# Exploring a minibinder interface with MTH_1187

The starting design is a 78-residue helical minibinder that sits across the strands, loops and a neighbouring helix of its target, the archaeal UPF0045 protein MTH_1187.

Target sequence: MITAELTVIPLGTCSTSLSSYVAAAVEALKKLNVRYEISGMGTLLEAEDLDELMEAVKAAHEAVLQAGSDRVYTTLKIDDRRDADRGLRDKVESVKEKI

Starting binder: DFEFSEKEMEEMFAANGGGAAIAAMGAAYFEKNGTEQADPLFNYYFNHYKKYKGEEEAEYYRASMRAKFDEIKAVVQQ

Every structure here is computed, and every effect on binding comes from a calculation rather than an experiment.

The binder's F4, M12 and N16 cover the target's helix around L18, S19 and V22. In binder helix 2, G19 hydrogen-bonds backbone to backbone with target G40, while E31 reaches target L11 and G12. Helix 4 runs from the target's G40–M41 loop across its strands, presenting Y61, M65, K68, E71, I72 and V75.

All replacements are in the binder. Each variant is built on, and compared with, the best design so far, called the template.

## 1. What does F13->L do in helix 1?

F13->L is predicted to be neutral, so the template stays. Phenylalanine only grazes target I38 and leucine makes no lasting contact, which suggests the ring contributes little to the interface.

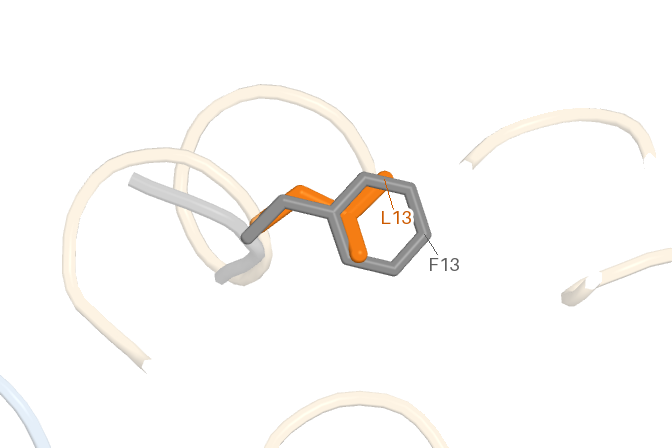
F13->L, with the old side chain gray and the new one orange; target residues, blue in other close-ups, are too distant to draw. The close-ups each come from a single predicted structure, whose polar contacts are dashed; the description keeps to bonds found in a majority of the models.

## 2. How do A23->G, Y61->H and E71->D fare together?

The variant with A23->G, Y61->H and E71->D comes out behind in the prediction. Position 23 still brushes target I9, and D71 keeps the hydrogen bond and packing with target Y73. H61 holds target G40 but loses M41, while binder A24 gains target L18. No single replacement can be blamed.

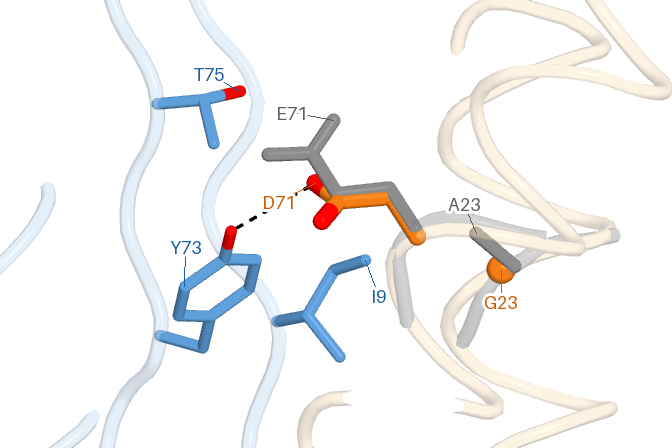
E71->D and A23->G, with target I9, Y73 and T75.

## 3. What happens with Y61->N?

Y61->N is neutral in the prediction and is not kept. Tyrosine lies against target G40 and M41, whereas asparagine reaches only G40. In this template, the ring and its contact with M41 appear dispensable.

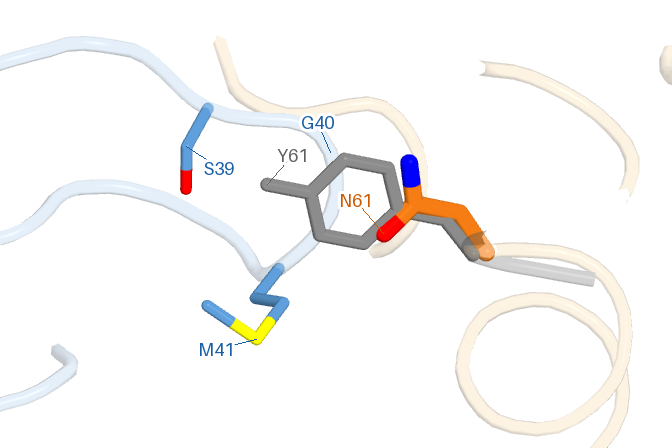
Y61->N beside target S39, G40 and M41.

## 4. How does F13->M compare?

F13->M is predicted to be beneficial, and this variant becomes the template. Methionine gives up the faint touch on target I38 and finds no steady partner. Elsewhere, binder K68 trades its salt bridge with target E5 for a hydrogen bond to target T75. Since leucine also removes the ring without a gain, an indirect effect particular to methionine seems plausible, but the local contacts do not explain it.

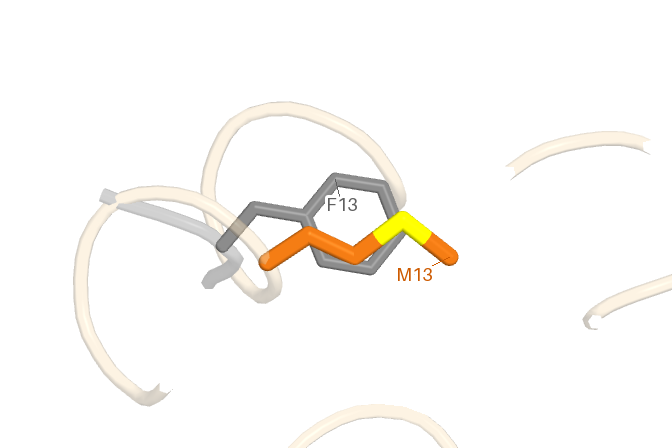
F13->M, with no target residue near enough to draw.

## 5. What does Y61->V do beside the target's loop?

Y61->V brings a predicted loss. Valine holds neither target G40 nor M41. Binder A20 also loses its backbone hydrogen bond to target M41, and I72 leaves target L11, although A24 gains target I9. Unlike the tolerated asparagine, valine branches close to the backbone, which may both limit its reach and strain helix 4.

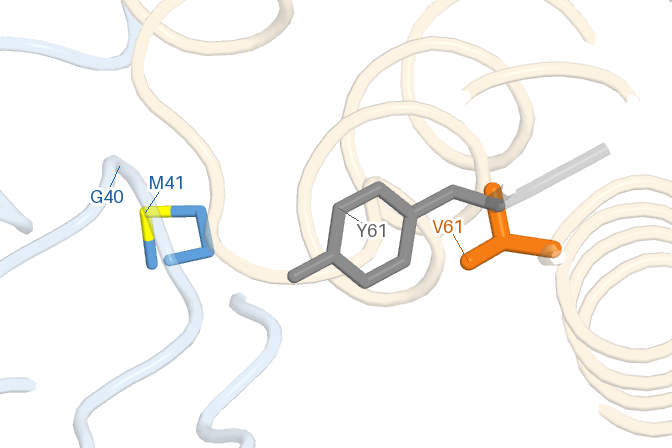
Y61->V beside target G40 and M41.

## 6. What follows from K68->R?

K68->R is predicted to be strongly deleterious. Lysine hydrogen-bonds to T7 and T75 on the target's strands; arginine keeps T7, drops T75 and forms a salt bridge with target E5. Binder G18 and A20 lose their backbone bonds to target G40 and M41. The charge is unchanged, so the likely trouble is arginine's broader tip disturbing the fit beside that loop.

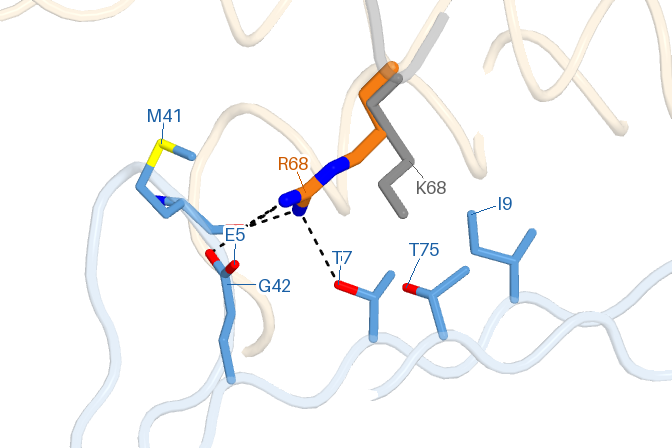
K68->R among target E5, T7, I9, M41, G42 and T75.

## 7. What comes of combining E31->D, Y61->S and M65->E?

E31->D, Y61->S and M65->E together give a large predicted loss. D31 still engages target L11 and G12, but S61 and E65 let go of the target's G40–M41 loop. The binder shifts, gaining contacts with target C14, T16 and L18, while its M12 leaves target V22 and its G18 and G19 lose their backbone bonds to target G40. Releasing the loop may be the cost, though the replacements cannot be separated.

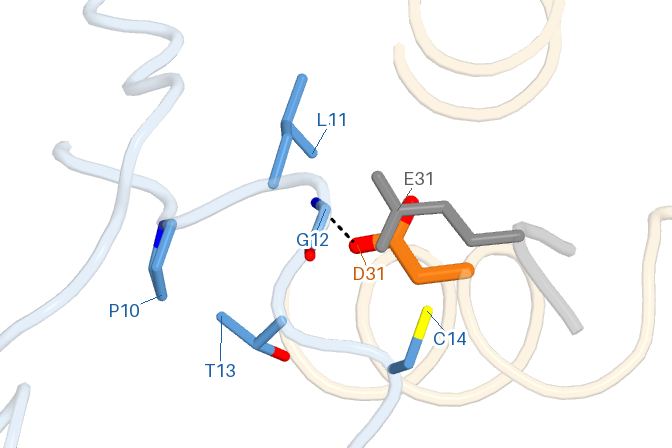
E31->D with target P10, L11, G12, T13 and C14.

## 8. Where do Y49->Q, E57->K and K68->L lead?

With Y49->Q, E57->K and K68->L, the variant comes out far behind in the prediction. Positions 49 and 57 lose only glancing contact with target G40. Leucine cannot make lysine's hydrogen bonds to target T7 and T75, and merely skims T7. Binder A20, Y61 and I72 also lose contacts. K68->L is a reasonable suspect, but it is not tested alone.

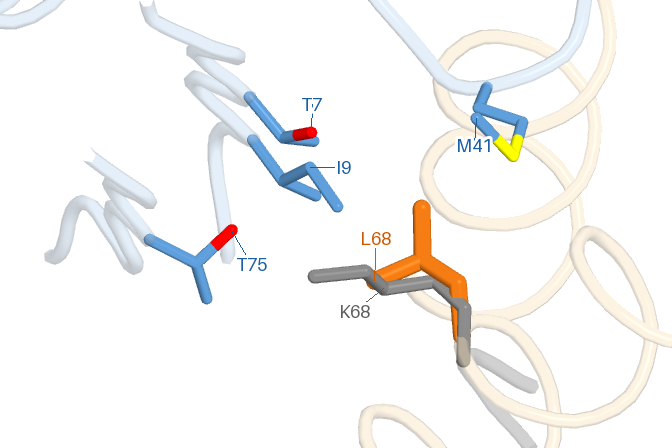
K68->L with target T7, I9, M41 and T75.

## 9. What does E31->Q change?

E31->Q is predicted to be deleterious. Like glutamate, glutamine rests on target L11 and hydrogen-bonds to the backbone of target G12, so the contacts offer no explanation. A charged carboxylate may simply be the stronger hydrogen-bond acceptor.

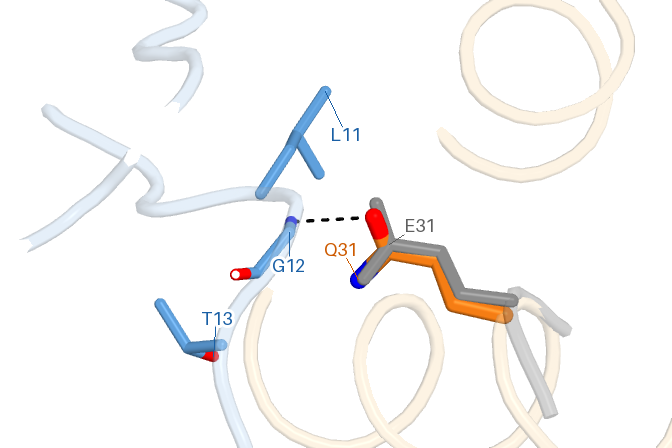
E31->Q beside target L11, G12 and T13.

## 10. How does the interface respond to I72->R?

I72->R produces a large predicted loss, and the binder can no longer be placed reliably. Isoleucine nestles against target I9, L11 and Y73, a hydrophobic patch on the strands. Burying a long, charged side chain there is probably costly.

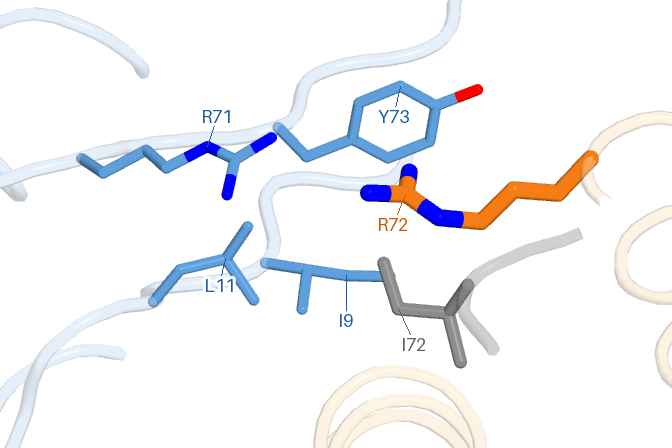
I72->R laid onto the template's pose, with target I9, L11, R71 and Y73.

## 11. What is the effect of S64->T in helix 4?

S64->T comes out behind in the prediction. Both side chains touch target M41, and binder K68 gains bonds to target E5 and the M41 backbone. However, binder G18 and A20 lose their backbone bonds to the loop, and A20 leaves target T7. The extra methyl group may crowd a close fit.

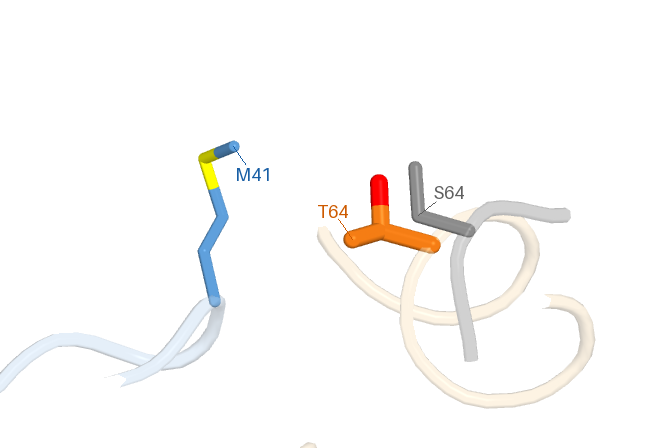
S64->T next to target M41.

## 12. What happens when E71->K reverses a charge?

E71->K is strongly deleterious in the prediction, leaving the binder's position uncertain. Glutamate lies along target Y73 and hydrogen-bonds to it. Lysine cannot accept a hydrogen bond and might be repelled by target R71, though there is no trustworthy model in which to check either idea.

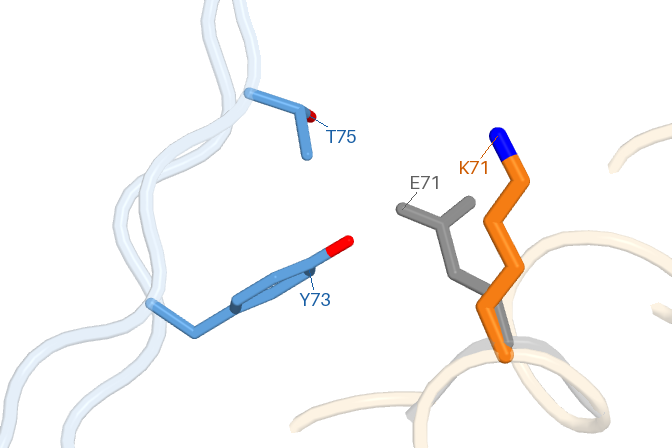
E71->K laid onto the template's pose, with target Y73 and T75.

## 13. How does E31->L fare?

E31->L is a predicted loss. Leucine preserves the packing against target L11 but cannot bond to the backbone of target G12. Together with the glutamine result, this suggests that the carboxylate contributes something packing alone does not.

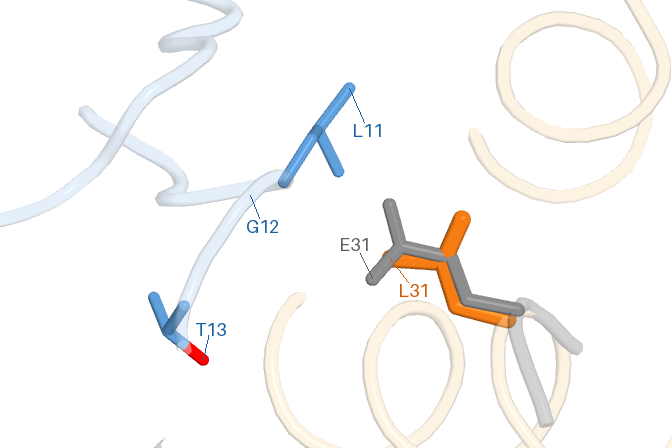
E31->L beside target L11, G12 and T13.

## 14. What do G17->D, Y61->F and V75->F do together?

The combination of G17->D, Y61->F and V75->F comes out far behind in the prediction. Where glycine only skirts the target's loop, D17 presses on target I38, S39 and G42 and hydrogen-bonds to T43. F61 keeps tyrosine's contacts. F75 spreads over target L11, R71 and Y73 but loses the backbone hydrogen bond to R71.

Although binder K68 also gains bonds, G18 and G19 lose their backbone pairing with target G40, and A20 leaves target T7. Whichever replacement is responsible, the added contacts apparently fail to make up for those displaced.

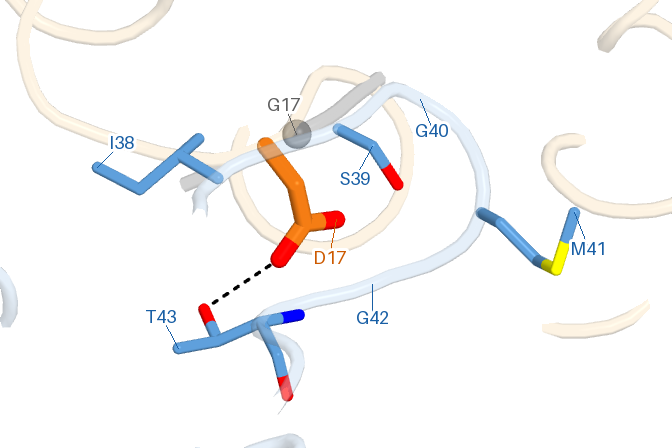
G17->D with target I38, S39, G40, M41, G42 and T43.

## 15. What does N16->M do against the target's helix?

N16->M gives a predicted gain and joins the template. Both side chains lie on target V22, while binder M12 now loses its contact with that valine. A flexible, nonpolar methionine probably suits this hydrophobic surface better than a polar amide does.

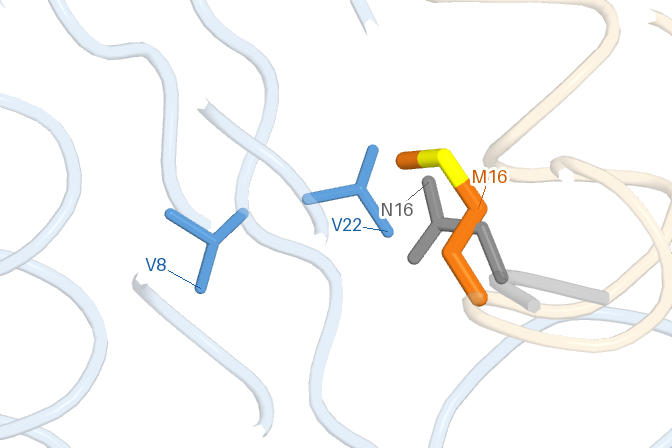
N16->M with target V8 and V22.

## 16. What difference does E57->D make?

E57->D is predicted to be neutral and is not carried forward. Shortening this helix 4 side chain keeps its charge and removes only a marginal contact with target G40, which seems to matter little.

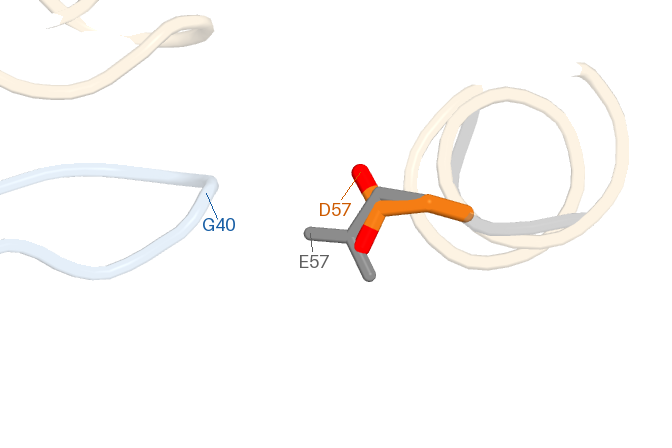
E57->D near target G40.

## 17. How do D1->Y, M9->I and M12->L play out?

D1->Y, M9->I and M12->L come out ahead in the prediction, and all are kept. Binder positions 1 and 9 have no stable target contact before or after, and L12 rests on target L18 as methionine does. Leucine may fit there better, or helix 1 may settle differently, but the contacts neither explain the gain nor single out a replacement.

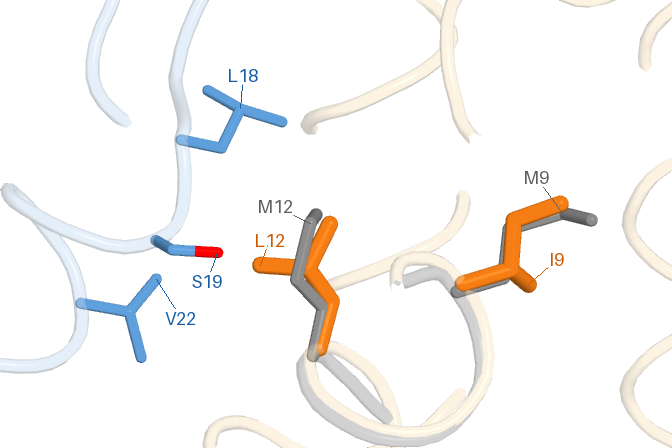
M12->L and M9->I, with target L18, S19 and V22.

## What this target wants from a binder

The best design carries D1->Y, M9->I, M12->L, F13->M and N16->M. It comes out far ahead of the start in the prediction, with a confidently modelled interface.

Final binder: YFEFSEKEIEELMAAMGGGAAIAAMGAAYFEKNGTEQADPLFNYYFNHYKKYKGEEEAEYYRASMRAKFDEIKAVVQQ

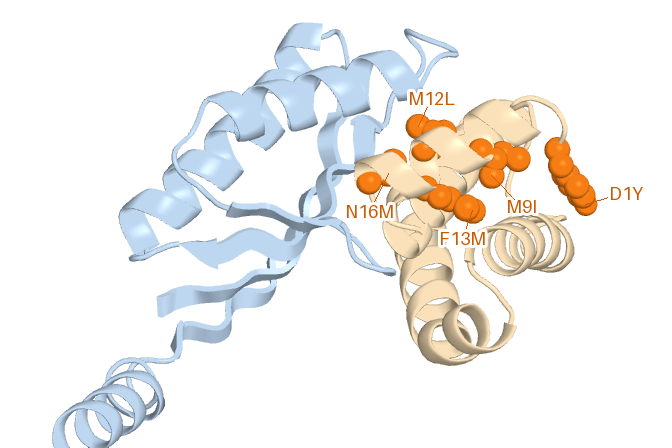
The final complex, with the target pale blue, the binder pale orange and side chains that differ from the start as orange spheres.

Against the target's helix, the predictions favor nonpolar side chains: binder F4 and L12 on target L18, and M16 on target V22. Methionine is also preferred at binder position 13, apparently indirectly.

At the target's G40–M41 loop, they favor backbone hydrogen bonds from the binder's small G18, G19 and A20, flanked by Y61, S64 and M65. Position 64 does better with serine than threonine, and position 61 seems to need a side chain that reaches target G40.

Across the strands, they favor binder K68 bonding to target T7 and T75, E71 bonding to target Y73, hydrophobic I72 on target I9, L11 and Y73, and V75 alongside. Glutamate is preferred at binder position 31, beside target L11 and G12.

The predictions argue against arginine at binder position 68 or 72, lysine at 71, and new side-chain contacts that come at the expense of backbone pairing with the target's loop.